The target is the BLUF domain of photoactivated adenylate cyclase subunit alpha from Euglena gracilis.

Target sequence: LRRLMYLSASTEPEKCNAEYLADMAHVATLRNKQIGVSGFLLYSSPFFFQVIEGTDEDLDFLFAKISADPRHERCIVLANGPCTGRMYGEWHMK

Starting antibody Fv, numbered sequentially along each chain: VH: QVQLVQSGAEVKKPGSSVKVSCKASGGTSKYYILHWVRQAPGQGLEWIGRIVVVYGTANYNQKFKGRATITADKSTSTAYMELSSLRSEDTAVYYCARSTARYFNLFDYWGQGTLVTVSS VL: QIQLTQSPSSLSASVGDRVTITCSASSSVYNIYWYQQKPGKAPKAWIYYTSNLLSGVPSRFSGSGSGTDYTLTISSLQPEDFATYYCQQFENKIATFGGGTKVEIK

In silico complex, binder last:
Amino acid sequence: LRRLMYLSASTEPEKCNAEYLADMAHVATLRNKQIGVSGFLLYSSPFFFQVIEGTDEDLDFLFAKISADPRHERCIVLANGPCTGRMYGEWHMK
Amino acid sequence: QVQLVQSGAEVKKPGSSVKVSCKASGGTSKYYILHWVRQAPGQGLEWIGRIVVVYGTANYNQKFKGRATITADKSTSTAYMELSSLRSEDTAVYYCARSTARYFNLFDYWGQGTLVTVSS
Amino acid sequence: QIQLTQSPSSLSASVGDRVTITCSASSSVYNIYWYQQKPGKAPKAWIYYTSNLLSGVPSRFSGSGSGTDYTLTISSLQPEDFATYYCQQFENKIATFGGGTKVEIK
């Protein structure tokens, strides 16, 4: 079980209104619940701040998605390491 | 253990194309980024581009846009780099290297290299 | 695309010397990665996130820096440290490498 904490920038901050972010959060919540990832996402234009908890494979899956996603850039890893238990029961967006 | 095995050395004529392959094995998942890096004799490392293997999404060094094409076959865990309109200055060892969430943007494992020689 | 300039391009030093290699970016980056390459071999991952050593990298190596200016330091050079060292950045889905610093034993 690992925890990844990172910051990234939206490539389209002008499109990140409440409706857009709600749709993004809905899609991400379904995906993250399906694969068993927990954590949270905060958005403060133009930056996303995320904490993700999961297995190595879970984090690699999300890494591939983030790496392919044109909506994110300038990813800065703030923490990346093993953890013994989840701090978050499920995935949330603010 | 993770291994990146590349196709063998090639000798090409100016104006032709080359396609180098890189097969990944031994990893824990199919969710990795594969990078291509070349090194001309006596020179430094030059990044060509990368591909997100499972999605086929590629990004390129601007120097190589229009000449380099990076593709992947996720079913065989094999990536390809094709370089067209070859010139003598394209003579180099071509490496593949991977990255995953563990070290994020670090290229943690490298292939053995493929020598491509461009001569008339 | 962000250019990385390494300095010096080569150096000669004696066993036991303190060696410092610099890597300067044309614009601010968040992290620098370092690789060691010996002749005839593929590069090896050496330092990640500016200052973290890969497993098996001797503690005499250290990395530091922020913004545009980064360094790799070998506190007491050993014969096995003869190699070329490259810095790398990865911003906006694009990687670039520095030109390399060749470290030779006097």

All structures and binding effects described here are computed predictions, not laboratory measurements.

## Trial 1: Heavy-chain I33V/S99T, light-chain N92D

In the starting design, heavy-chain Ile33 rests against target Phe63 and Ser67, while heavy-chain Ser99 only grazes Phe63. Light-chain Asn92 brushes target Glu73 and Arg74.

Together, the mutations are predicted to be slightly advantageous, and all three are carried forward. Heavy-chain Val33 keeps target Phe63 but loses Ser67, and heavy-chain Thr99 now meets the same ring. Light-chain Asp92 lies against target Arg74 and hydrogen bonds to its backbone, though it also sits near the negative charge of Glu73. These contacts may outweigh the losses, but no single mutation can take the credit.

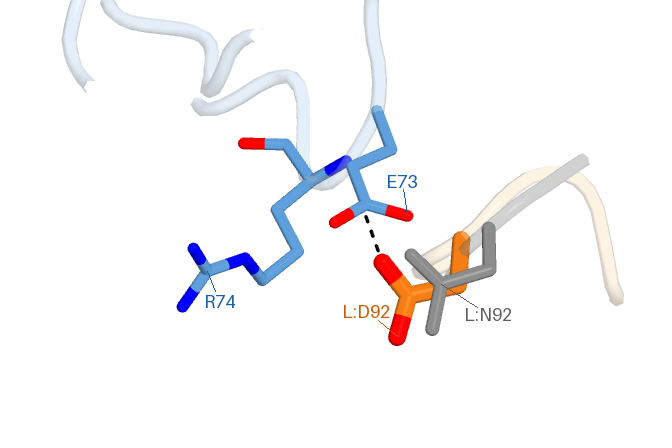
Light-chain N92D beside target Glu73 and Arg74, with the old side chain in gray, the new one in orange and target residues in blue. These views use one predicted model apiece and draw its polar contacts as dashes; the text counts only contacts that most of the models share.

## Trial 2: Heavy-chain T99I

Heavy-chain Thr99, which contacts target Phe63 from CDR-H3, becomes the larger, nonpolar isoleucine.

The mutation is predicted to be tolerated, without a gain, so threonine stays. Ile99 contacts the same target ring, suggesting that extra hydrocarbon adds little here.

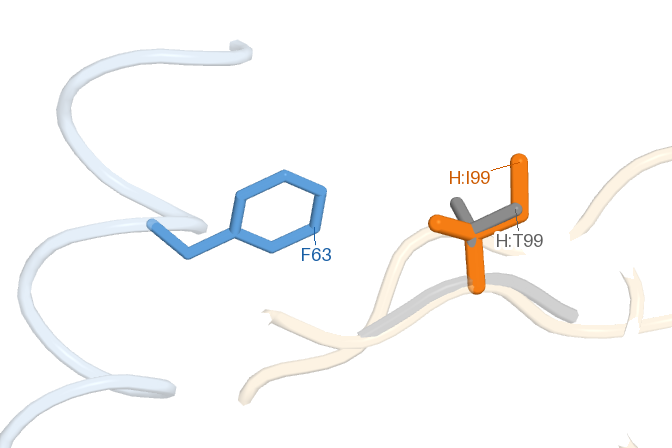
Heavy-chain T99I beside target Phe63.

## Trial 3: Heavy-chain Y55F/T99V/T100S

Heavy-chain Tyr55, in CDR-H2, lies across target Ala64, Lys65 and Ala68. Heavy-chain Thr99 contacts target Phe63, and its neighbor Thr100 skims target Asp60 and Phe63.

This combination is predicted to be severely damaging and is discarded. The antibody has no reliable modelled placement, so its new contacts cannot be read. The mutations remove hydroxyls at heavy-chain positions 55 and 99 and a methyl at 100, and this trial alone cannot separate their effects.

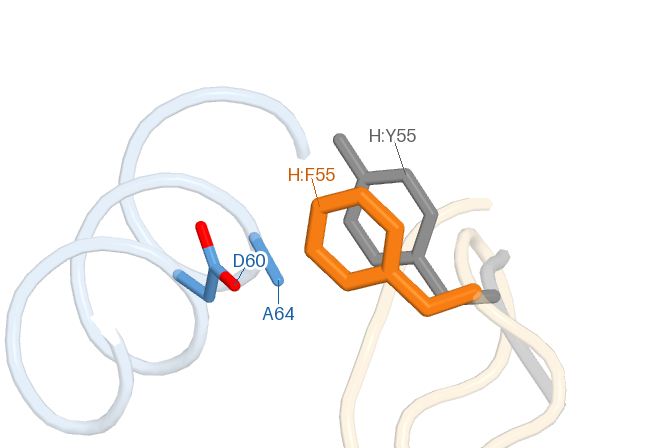
Heavy-chain Y55F with target Asp60 and Ala64, the old binder overlaid on the new pose.

## Trial 4: Heavy-chain V52I/T100D/Y103G

Heavy-chain Val52, in CDR-H2, nestles against Ala64, Ser67 and Ala68 on a target helix. Heavy-chain Thr100 has only marginal contacts, and heavy-chain Tyr103 just reaches target Asn80.

Compared with the best design so far, the set is predicted to be very damaging, and it is dropped. No trustworthy pose emerges. Added bulk at heavy-chain position 52, a negative charge near target Asp60 and a loop loosened by glycine are all possible causes.

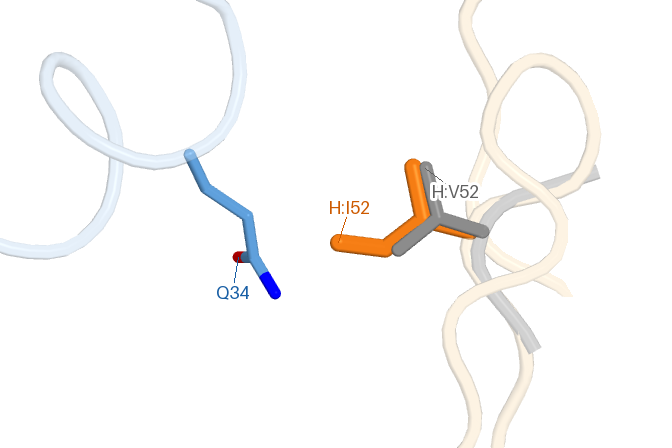
Heavy-chain V52I with target Gln34, the old binder overlaid on the new pose.

## Trial 5: Light-chain D92Q

Light-chain Asp92, in CDR-L3, bonds to the backbone of target Arg74 and sits near Glu73. Glutamine is longer and uncharged.

The predicted effect is neutral, and aspartate remains. Gln92 hardly reaches either target residue, so relief from charge repulsion may offset the lost hydrogen bond.

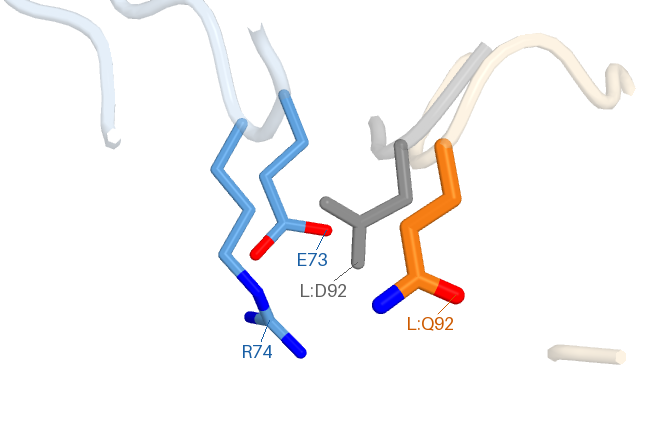
Light-chain D92Q beside target Glu73 and Arg74.

## Trial 6: Heavy-chain T57W

Bulky tryptophan replaces heavy-chain Thr57, a CDR-H2 residue touching target Ala68.

This is predicted to be slightly damaging and is not kept. Trp57 reaches target Pro70 as well as Ala68, while heavy-chain Tyr55 loses Ala68 and gains a hydrogen bond to target Lys65. The large ring may disturb its neighbors, but the contacts do not clearly explain the decline.

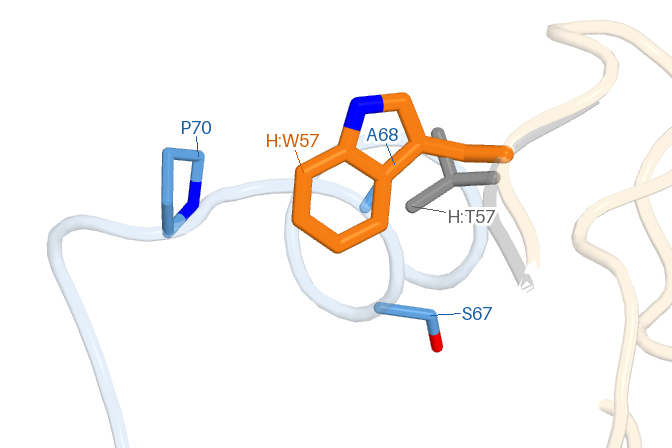
Heavy-chain T57W beside target Ser67, Ala68 and Pro70.

## Trial 7: Heavy-chain V52Y/Y55Q/T100N

Heavy-chain Val52 and Tyr55 share the helix surface around target Ala64 and Ala68, while heavy-chain Thr100 lies at the fringe of target Asp60 and Phe63.

Replacing all three is predicted to be strongly damaging, so the best design so far stands. The resulting pose is too uncertain to interpret. Tyrosine might crowd the helix and glutamine might cover it poorly, but the asparagine could equally be responsible.

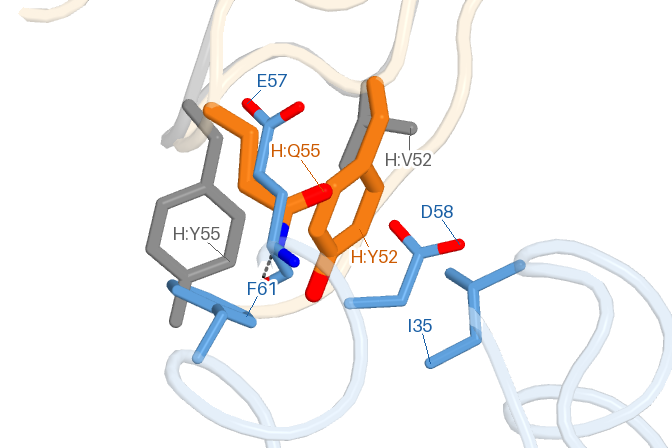
Heavy-chain V52Y/Y55Q with target Ile35, Glu57, Asp58 and Phe61, the old binder overlaid on the new pose.

## Trial 8: Heavy-chain V52L

Here only heavy-chain Val52 changes, placing leucine opposite target Ala64, Ser67 and Ala68.

The mutation is predicted to be highly damaging, and valine is retained. There is no dependable pose to inspect. The small target side chains probably let the helix approach closely, leaving little room for anything larger than valine. That would also fit the isoleucine and tyrosine variants, although both carry other mutations.

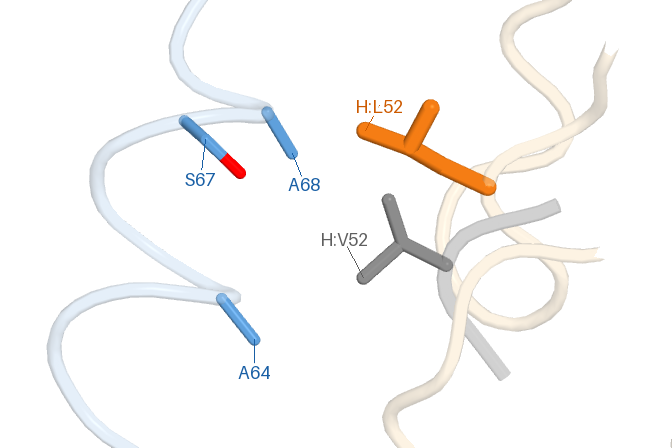
Heavy-chain V52L with target Ala64, Ser67 and Ala68.

## Trial 9: Heavy-chain T99S

Heavy-chain Thr99, resting on target Phe63, reverts to the original serine.

The reversion is predicted to be tolerated, leaving the best design so far unchanged. Ser99 makes only faint contact with the ring. Since serine, threonine and isoleucine fare alike, this contact seems to contribute little.

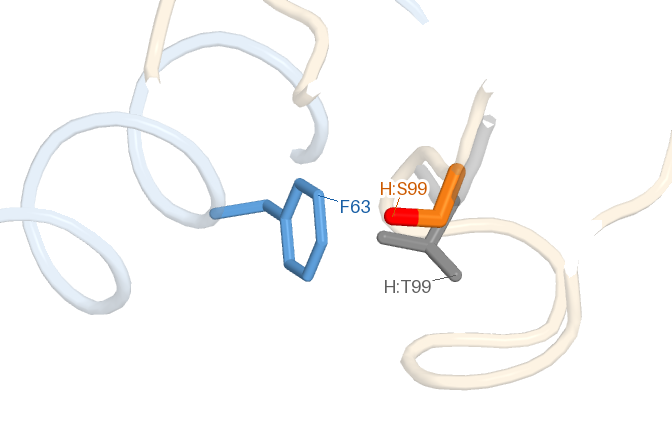
Heavy-chain T99S beside target Phe63.

## Trial 10: Light-chain D92N

Light-chain Asp92, against target Arg74 and near Glu73, returns to asparagine.

No appreciable change is predicted, and Asp92 stays. Like glutamine, asparagine gives up both the hydrogen bond and the repulsion, which may cancel out. Neither reversion clearly undoes the gain of trial 1, but that does not prove heavy-chain I33V caused it.

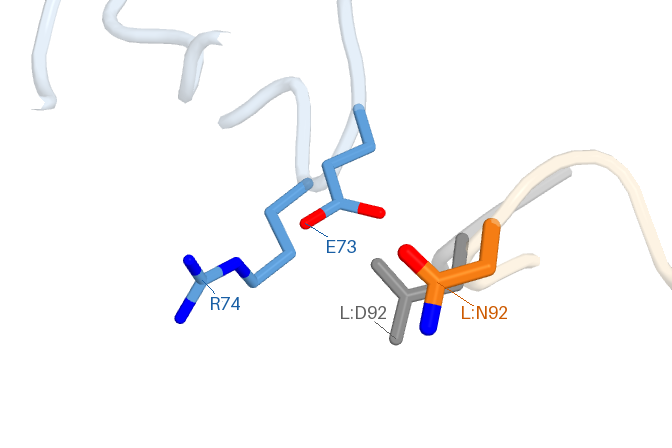
Light-chain D92N beside target Glu73 and Arg74.

## Trial 11: Heavy-chain T100S

This mutation removes a methyl group from heavy-chain Thr100, which only skims target Asp60 and Phe63.

It is predicted to be severely damaging and is rejected. The antibody cannot be placed with confidence, and the faint original contacts do not explain why. Nonpolar bulk here may help CDR-H3 hold its shape. This mutation alone could account for trial 3, though that does not clear the other two.

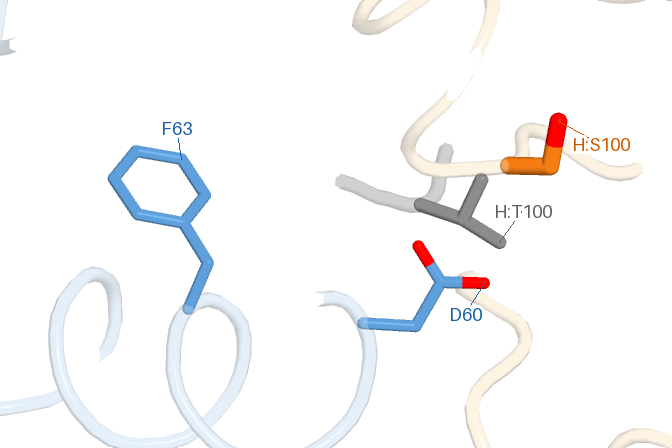
Heavy-chain T100S with target Asp60 and Phe63.

## Trial 12: Light-chain I94P

Proline replaces light-chain Ile94, a CDR-L3 residue with no consistent target contact.

The change is predicted to be advantageous and joins the best design so far. Pro94 has no consistent target contact either, but other residues shift. Light-chain Tyr30 now touches target Val77, light-chain Asn31 hydrogen bonds to that valine's backbone, and heavy-chain Tyr55 trades target Ala68 for a hydrogen bond to Lys65. Light-chain Asp92 loses both its hydrogen bond and its repulsion. Proline restricts the backbone, so it may favor a loop shape that seats the antibody better.

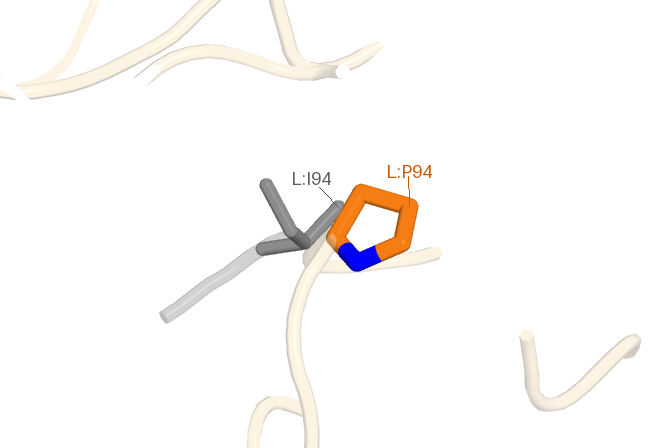
Light-chain I94P, with no target residue near enough to draw.

## Trial 13: Light-chain F90I

Light-chain Phe90, also in CDR-L3, grazes target Cys75. Isoleucine is smaller but still hydrophobic.

This mutation is predicted to be advantageous too, and is carried forward. Ile90 has no stable target contact, and light-chain Tyr30 loses target Val77. The contacts do not explain the gain, which may come from a better fit within the antibody.

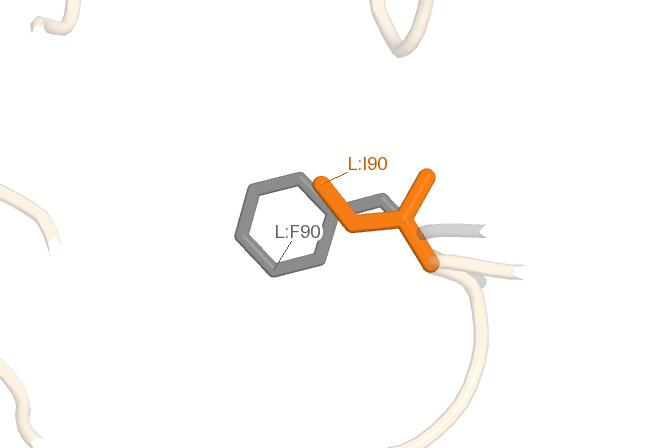
Light-chain F90I, with no target residue near enough to draw.

## Trial 14: Heavy-chain T100F

Heavy-chain Thr100, still at the margin of target Asp60 and Phe63, becomes phenylalanine.

The ring is predicted to be tolerated but brings no benefit, so threonine stays. Phe100 leans on target Asp60, while heavy-chain Ala101 loses its hydrogen bond to Asp60 and its contact with target Leu59. The bond from heavy-chain Tyr55 to target Lys65 also goes. Phenylalanine may supply the nonpolar bulk that threonine offers and serine lacks.

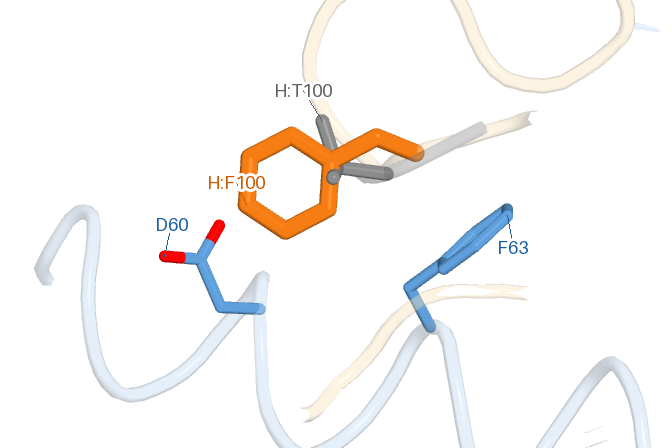
Heavy-chain T100F beside target Asp60 and Phe63.

## What the target wants

The best design overall carries heavy-chain I33V/S99T and light-chain F90I/N92D/I94P. Together these are predicted to be strongly advantageous over the start, with moderate confidence in the modelled interface.

Final design: VH: QVQLVQSGAEVKKPGSSVKVSCKASGGTSKYYVLHWVRQAPGQGLEWIGRIVVVYGTANYNQKFKGRATITADKSTSTAYMELSSLRSEDTAVYYCARTTARYFNLFDYWGQGTLVTVSS VL: QIQLTQSPSSLSASVGDRVTITCSASSSVYNIYWYQQKPGKAPKAWIYYTSNLLSGVPSRFSGSGSGTDYTLTISSLQPEDFATYYCQQIEDKPATFGGGTKVEIK

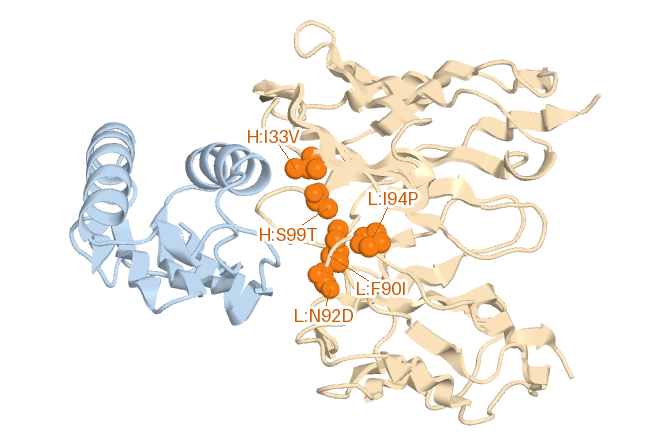
The whole final complex, with the target in pale blue, the binder in pale orange and side chains that differ from the start as orange spheres.

The predictions favor nonpolar cover around target Phe63, supplied by heavy-chain Val33, Ala101 and the aromatic Phe104. Heavy-chain Tyr31, Val52 and Tyr55 surround target Ala64, while light-chain Tyr30 and Tyr49 lie along the target strand from Ile76 to Asn80. Hydrogen bonds join heavy-chain Arg50 to target Ser67, the CDR-H3 backbone to target Asp60 and Asn80, and light-chain Asn31 to target Val77. Most of these positions are never mutated, so their importance is inferred from the modelled contacts.

In the heavy chain, the predictions favor compact valine at 52 and threonine or phenylalanine at 100. They argue against leucine at 52, serine at 100 and, mildly, tryptophan at 57. Heavy-chain position 99 and light-chain position 92 accept several side chains. In CDR-L3, the predictions favor light-chain Ile90 and Pro94, which appear to help by shaping the antibody behind its contact surface.